The target is a type II toxin-antitoxin system toxin of the PemK/MazF family, from the Microgenomates group.

Target sequence: MPMRWRPTLLRERKMYKAGDIYLTKFHPSYGDELKKFRPCVVLFDQIDSRFVTIVPLTSQAKIHYPTAEFILKPTSTNNLEKSSLLLCWYLQSFDKKRLQKKLGELDKSDLLKLRSSLKQLLI

Starting design, a 67-residue minibinder: MKLSDRIREYIEAGASEDEVAQAINDLFDAIRNGKVTTEEAYRDTIASLALLIEAGWEMEEAEEANQ

Here is the predicted structure of the unmutated complex.
């Protein structure tokens, strides 16, 4: 298909913003595993796509890759239940239907850490 | 030339927000379809995604600064 020009109105329809934290439905596609809901941080919303770019959180709080992982502590803004490890290198493309409930958002300092961690992947 | 070098050139040549978004989708499609088969290629693909995401954020920030 030829490249499509889009007017600036596209931006008015973004539903997911960088730093949003969603309770997200995890599953192997067609396995026998039980459904599991885990928090994920949104990185990028492709408005005309069924997909959104996220990084997952894990309850395991031990850093293994300090330039590409960091600990998020619970705050009233992010509404996390416990300290969680953000896996900045583990970028995923999820169907938007998997994002169930917005839990909160990263505060500005954590969003800046996330952006810095992504830049470290370039080195 | 590494994929991330080509992606950097693509962004610098003036890729639009729609083109950045499509490139992100294409790279994830490559991963899903098993076309990224080595650790080096995977790291390079992740670096390419990081460049594209940063470009998207810079475009959003520039638009916000103009309001």
């Amino acid at each position: 298909m030829p490249m499509r020009w889009r007017p600036t109105l596209l931006r008015e329809r973004k539903m997911y913003k960088a730093g949003d934290i969603y309770l997200t439905k995890f599953h192997p596609s067609y396995g026998d595993e039980l459904k599991k809901f885990r928090p994920c941080v949104v990185l990028f919303d492709q408005i005309d796509s069924r997909f959104v770019t996220i990084v997952p959180l894990t309850s395991q709080a031990k850093i293994h890759y300090p330039t590409a992982e960091f600990i998020l502590k619970p705050t009233s803004t992010n509404n996390l239940e416990k300290s969680s490890l953000l896996l900045c290198w583990y970028l995923q493309s999820f169907d938007k239907k998997r994002l169930q409930k917005k839990l909160g958002e990263l505060d500005k300092s954590d969003l800046l850490k996330l952006r810095s961690s992504l830049k470290q992947l370039l080195i | 030339m590494k994929l991330s070098d080509r992606i950097r050139e693509y962004i610098e040549a003036g890729a639009s927000e729609d083109e950045v978004a499509q490139a992100i989708n294409d790279l994830f499609d490559a991963i899903r379809n098993g076309k990224v088969t080595t650790e080096e290629a995977y790291r390079d693909t992740i670096a390419s995604l990081a460049l594209l995401i940063e470009a998207g954020w810079e475009m959003e920030e520039a638009e916000e600064a103009n309001q």

The site combines target strand residues such as Leu43, Phe44 and Thr53, the loop residue Leu91, and a helix carrying Leu118 and Leu122. This largely nonpolar surface also offers the basic side chains of Arg11, Lys14, Arg115 and Lys119. The binder meets it with helices 2 and 3. All structures and binding changes described here are predictions of a computational model, not experimental observations.

## Mutant 1: Asp18 to Leu, Ile24 to Val

Both swaps lie on binder helix 2, where Asp18 only grazes target Leu10 and Ile24 rests against target Phe44 and Gln46. Computed binding goes up sharply from the start, and this mutant becomes the reference.

Leu18 reaches target Ile47, while Val24 keeps the isoleucine's partners. Binder Asn25 gains hydrogen bonds to target Gln46 and Ser49, and binder Glu17 and Glu63 lose their salt bridges to target Arg11. Replacing a charge beside nonpolar residues plausibly helps, though this comparison cannot separate the swaps.

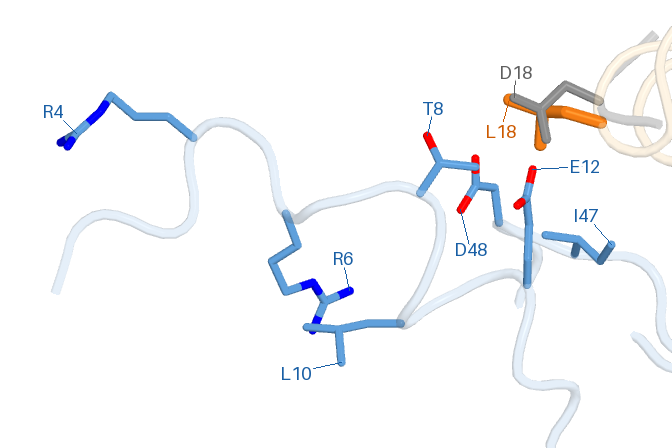
Asp18 to Leu, with the old side chain gray, the new one orange and target residues, including Leu10, Ile47 and Asp48, blue. Here and below, any dashes link polar atoms that lie close in one sampled model; a bond that most other predictions lack is treated as absent in the text.

## Mutant 2: Phe28 to Ser, Trp57 to Phe

Phe28 on helix 2 lies against target Gln46, Thr53, Leu91, Gln92 and Ser93. Trp57 on helix 3 contacts target Ala18, Leu43 and Arg115 and hydrogen-bonds to the Leu43 backbone. With both swapped, computed binding goes down steeply.

Ser28 hardly reaches the target. Phe57 loses both the packing and the hydrogen bond with target Leu43, and binder Ile53 leaves target Leu118. Either smaller side chain could account for the drop by covering less surface.

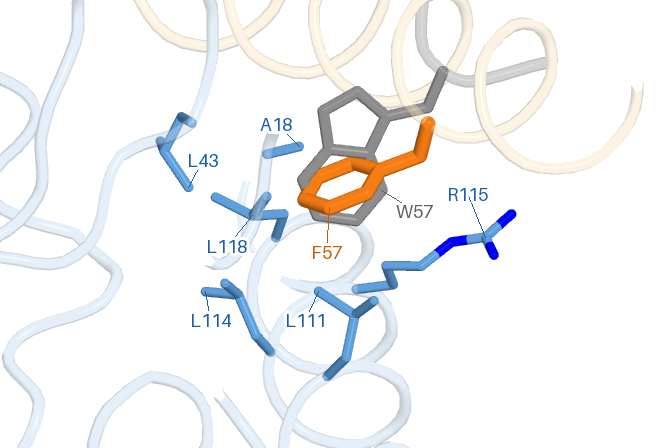
Trp57 to Phe near target Ala18, Leu43, Arg115 and Leu118.

## Mutant 3: Glu17 to Phe

In the reference, Glu17 on helix 2 forms a salt bridge with target Lys14. Computed binding goes down a long way, and the model cannot place the binder reliably. Phenylalanine cannot keep the ion pair, but without a dependable structure it is unclear whether that is the cause.

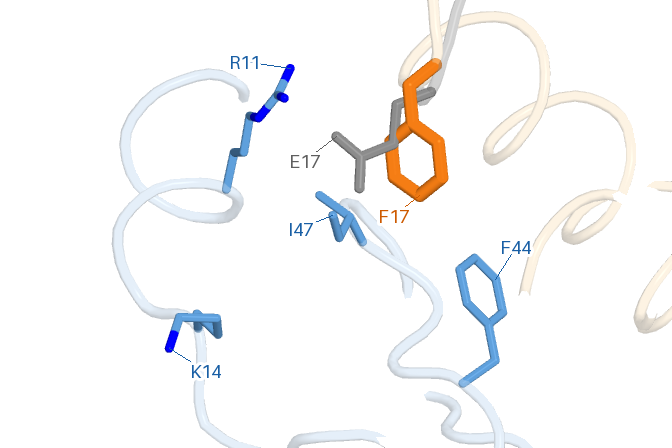
Glu17 to Phe with target Arg11, Lys14, Phe44 and Ile47.

## Mutant 4: Phe28 to Tyr

This swap adds a hydroxyl to the binder ring seated among target Gln46, Thr53 and Leu91 to Ser93. Computed binding goes down heavily, and no trustworthy bound arrangement emerges. The ring's seat may lack either room or a hydrogen-bond partner for the added group.

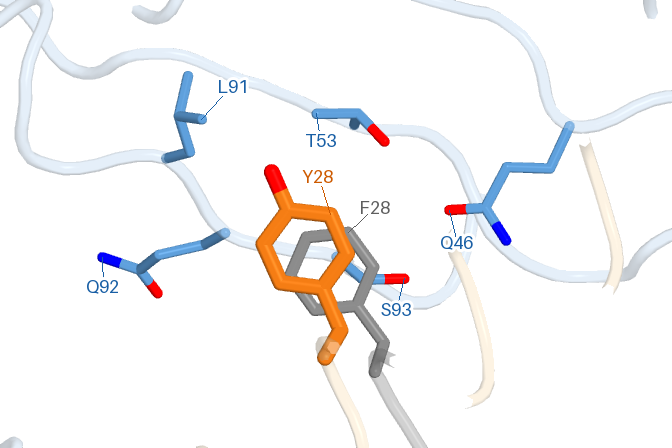
Phe28 to Tyr among target Gln46, Thr53, Leu91, Gln92 and Ser93.

## Mutant 5: Glu61 to Tyr

Glu61 on binder helix 3 pairs with target Arg115. With tyrosine there, computed binding goes down sharply and the binder's placement becomes uncertain. A likely reason is that a bulky neutral ring cannot supply the negative charge that complements the arginine.

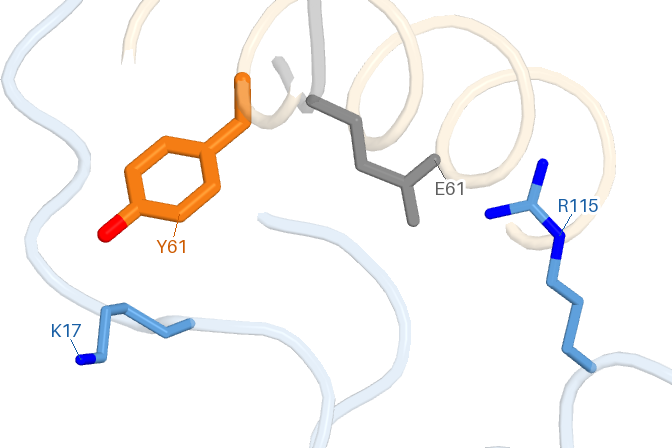
Glu61 to Tyr, overlaid on the reference pose, with target Lys17 and Arg115.

## Mutant 6: Phe28 to His

Histidine replaces the helix 2 phenyl ring that covers target Thr53, Leu91 and their neighbours. Computed binding goes down by a wide margin, with no reliable complex to inspect. Histidine is aromatic but smaller and more polar, so together with the tyrosine result this suggests a need for a nonpolar ring of closely matched size.

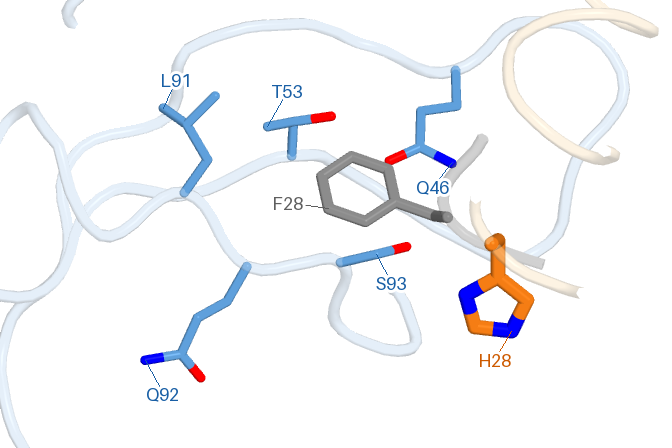
Phe28 to His, overlaid on the reference pose, among target Gln46, Thr53 and Leu91 to Ser93.

## Mutant 7: Ala21 to Leu, Ala50 to Arg

Ala21 on helix 2 sits against target Phe44 and Ile47, and Ala50 on helix 3 against target Leu118 and Leu121. Computed binding goes down steeply, and the model settles on no convincing pose. Leucine may crowd a close approach, or arginine may force a charge between the target's leucines. Their shares of the loss are unknown.

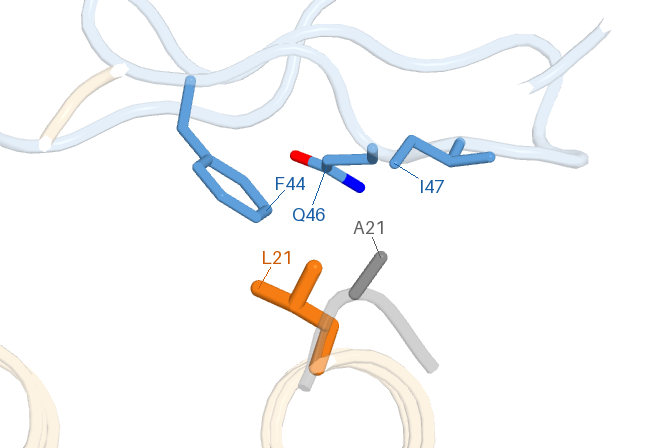
Ala21 to Leu, overlaid on the reference pose, beside target Phe44, Gln46 and Ile47.

## Mutant 8: Leu51 to Ala

Leu51 on binder helix 3 leans on target Leu122. Computed binding stays about level when it is shortened, and the reference keeps its leucine. Ala51 only brushes target Leu122, which suggests that this contact contributes little.

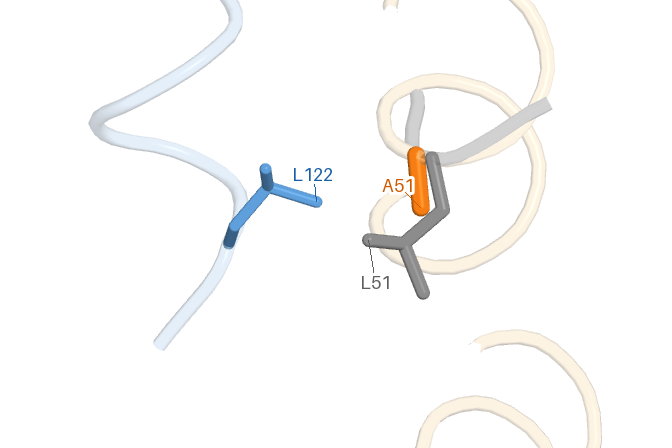
Leu51 to Ala beside target Leu122.

## Mutant 9: Leu49 to Ile

Binder Leu49, also on helix 3, contacts target Leu91. Computed binding goes up with its isomer, and Ile49 joins the reference.

The new side chain only skims target Leu91, but binder Ile53 gains a contact with target Thr53. Branching closer to the backbone may adjust how the helix sits, although the contacts at position 49 do not themselves explain the gain.

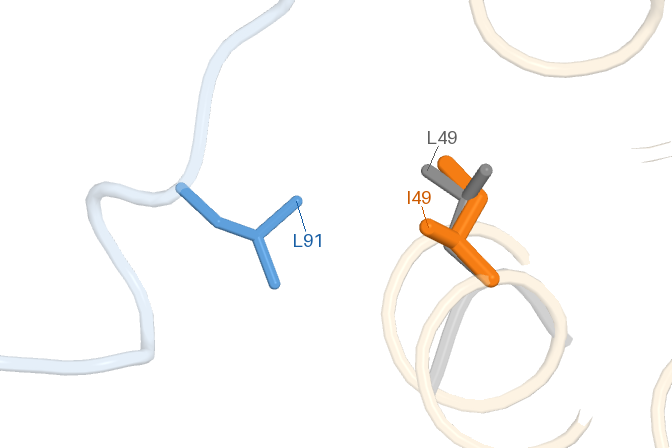
Leu49 to Ile beside target Leu91.

## Mutant 10: Leu18 to Asp

Binder Leu18, now touching target Leu10 and Ile47, returns to the starting residue while Val24 stays. Computed binding goes down markedly.

Asp18 finds no lasting partner and the binder shifts. Its Ala21 loses target Ile47, and its Ile46 moves from target Leu91 to Leu121. This isolates position 18, where leucine probably suits the nonpolar target patch far better than a carboxylate that prefers water.

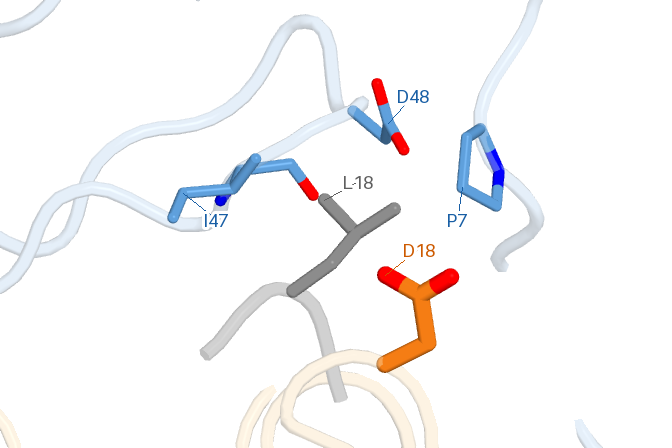
Leu18 to Asp, with the reference binder overlaid on the mutant's pose, near target Pro7, Ile47 and Asp48.

## Mutant 11: Ile53 to His

Ile53 on binder helix 3 nestles among target Phe44, Thr53 and Leu118. Computed binding goes down greatly, leaving the bound arrangement unresolved. A flat, polar imidazole probably fits poorly where an aliphatic side chain bridges the target's strands and helix.

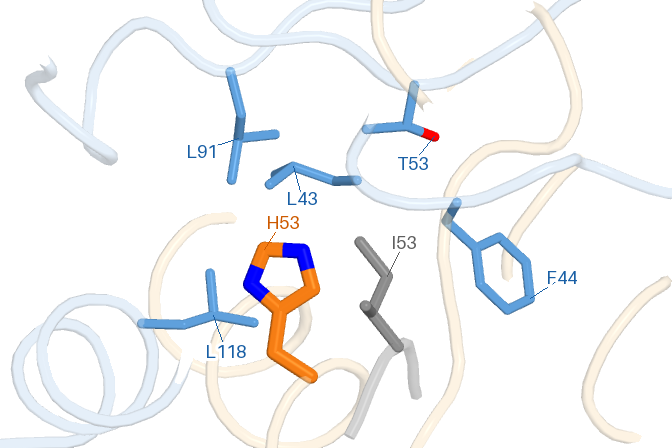
Ile53 to His, overlaid on the reference pose, with target Leu43, Phe44, Thr53, Leu91 and Leu118.

## Mutant 12: Ala21 to Arg

Binder Ala21 lies against target Phe44, Gln46 and Ile47 in the current reference. With arginine, computed binding goes down sharply.

Arg21 still meets target Phe44 and Ile47 and adds a hydrogen bond to the Asp45 backbone. However, binder Glu17 loses target Leu10 and Lys14, and binder Leu18 loses target Ile47. The long side chain appears to cost its neighbours more than its hydrogen bond returns.

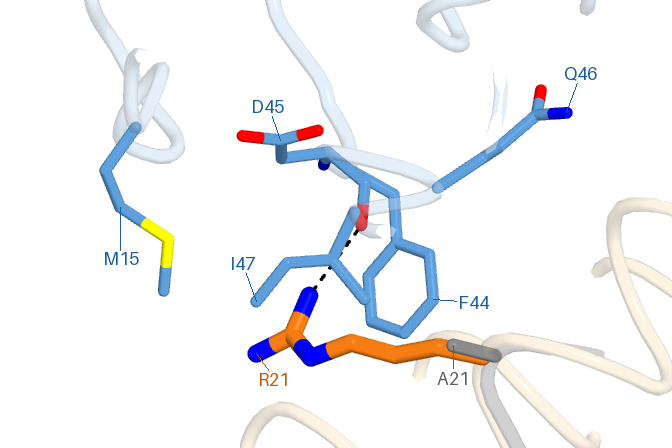
Ala21 to Arg with target Phe44, Asp45, Gln46 and Ile47.

## Mutant 13: Leu18 to Glu, Ala21 to Arg

These swaps place opposite charges a turn apart on helix 2, where Leu18 covers target Leu10 and Ile47, and Ala21 meets target Phe44, Gln46 and Ile47. Computed binding goes down a long way.

The binder shifts, leaving Glu18 without a stable contact and Arg21 just grazing target Trp5. Binder Glu17 loses its salt bridge, and binder Asn25 its hydrogen bond to target Ser49. Arg21 alone is already damaging, so the glutamate's share is unclear.

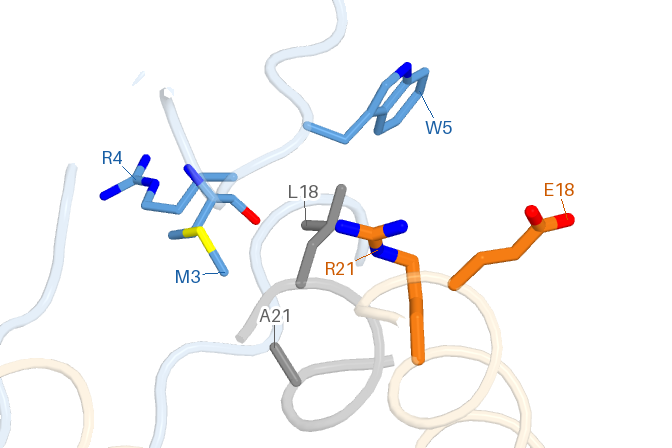
Leu18 to Glu and Ala21 to Arg, with the reference binder overlaid on the mutant's pose, near target Met3, Arg4 and Trp5.

## Mutant 14: Tyr42 to Lys

Tyr42 on binder helix 3 has no persistent contact with the target. Computed binding is essentially unchanged, and the swap is not kept. Lys42 also finds no steady partner, which probably explains the tolerance. Binder Ala21 loses target Gln46 at no evident cost.

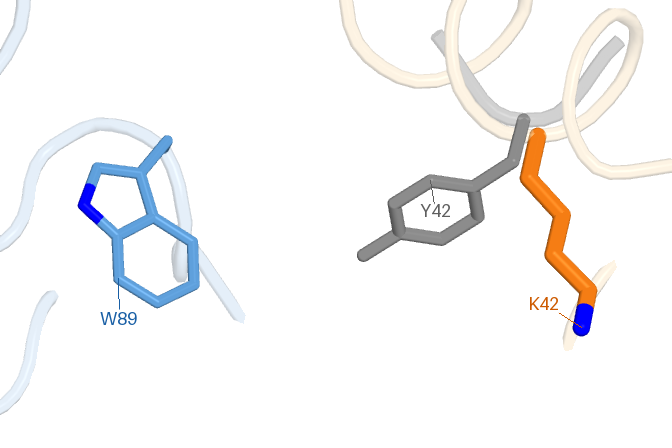
Tyr42 to Lys with target Trp89.

## Mutant 15: Ala50 to Val

Ala50 on binder helix 3 touches target Leu118 and Leu121. Computed binding goes up with valine, making this mutant the reference.

Val50 contacts target Leu118 and Leu122, while binder Ile53 gives up target Leu118. A modestly larger nonpolar side chain likely fills the space against this leucine-rich helix more fully.

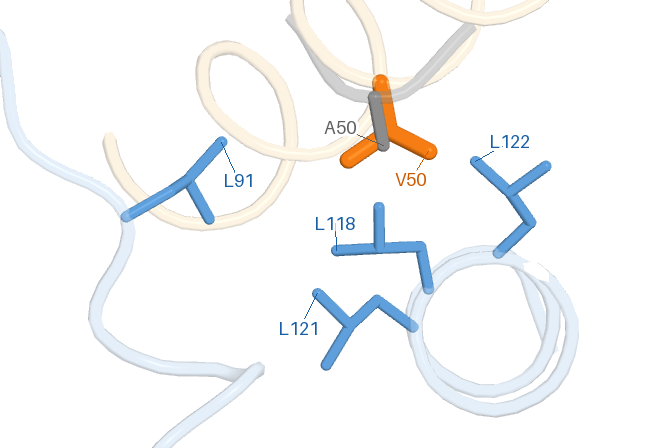
Ala50 to Val among target Leu91, Leu118, Leu121 and Leu122.

## Mutant 16: Leu18 to Trp

Binder Leu18 now rests against target Leu10, Arg13 and Ile47. Computed binding holds roughly steady with tryptophan, so leucine stays.

Trp18 keeps target Leu10 and hydrogen-bonds to target Asp48. Hydrogen bonds also appear from binder Gln22 to the target Ile47 backbone and from binder Arg32 to target Ser93. These may simply offset the lost packing, and the position seems to accept hydrophobic residues of different sizes.

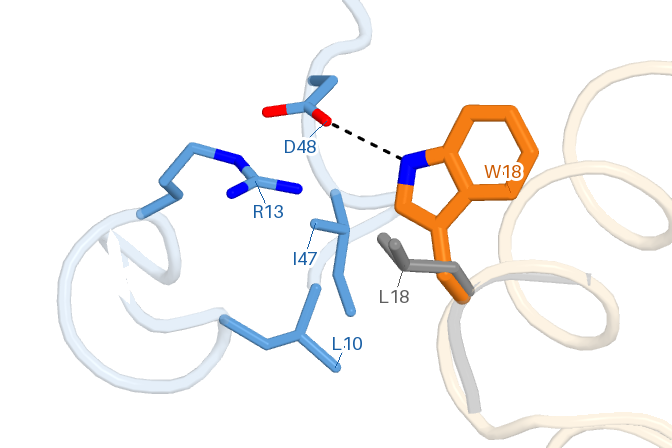
Leu18 to Trp with target Leu10, Arg13, Ile47 and Asp48.

## Mutant 17: Glu17 to Tyr, Arg32 to Met

On helix 2, Glu17 touches target Leu10 and pairs with target Lys14, while Arg32 lies against target Phe51. Computed binding shows little change, and neither swap is carried forward.

Tyr17 spreads over target Leu10, Phe44 and Ile47, and Met32 only brushes target Ser93. Binder Glu60 and Glu63 gain packing, while binder Leu18 and Ala21 lose some. The Glu17 salt bridge thus looks replaceable here, though the swaps could mask each other. The contacts do not explain why phenylalanine, in an earlier reference, fares so much worse.

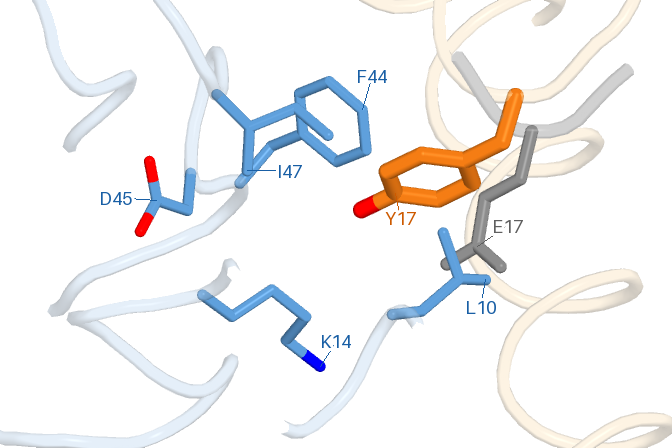
Glu17 to Tyr with target Leu10, Lys14, Phe44 and Ile47.

## What the target wants

The best design overall is mutant 15, whose predicted binding is far above the start's and whose interface is confidently modelled. It carries Asp18 to Leu, Ile24 to Val, Leu49 to Ile and Ala50 to Val.

Final sequence: MKLSDRIREYIEAGASELEVAQAVNDLFDAIRNGKVTTEEAYRDTIASIVLLIEAGWEMEEAEEANQ

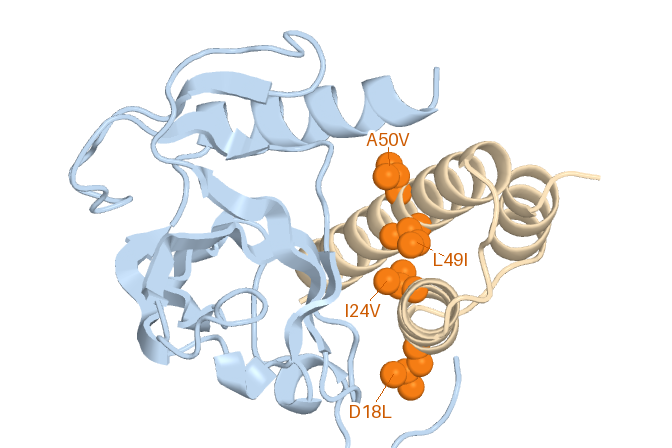
The final complex, with the target pale blue, the binder pale orange and side chains that differ from the start as orange spheres.

On binder helix 2, the predictions favor a hydrophobic residue at 18, leucine or tryptophan, near target Leu10 and Ile47. They favor a small alanine at 21 against target Phe44, and phenylalanine at 28 against target Thr53 and Leu91 to Ser93. Binder Val24 and Asn25 share this face, but neither is tested alone.

On helix 3, they favor isoleucine at 49, valine at 50 against the target's leucines, isoleucine at 53 against its strands, and glutamate at 61 opposite target Arg115. Binder Trp57, with its hydrogen bond to the target backbone, looks worth keeping, though the evidence comes from a paired swap. Binder positions 42 and 51 tolerate the changes tried.

The predictions disfavor aspartate at binder position 18, arginine at 21, polar rings at 28 or 53, tyrosine at 61 and phenylalanine at 17. Overall they favor closely fitted nonpolar packing with acidic residues facing the target's basic ones, and extra hydrogen bonds do not by themselves raise computed binding.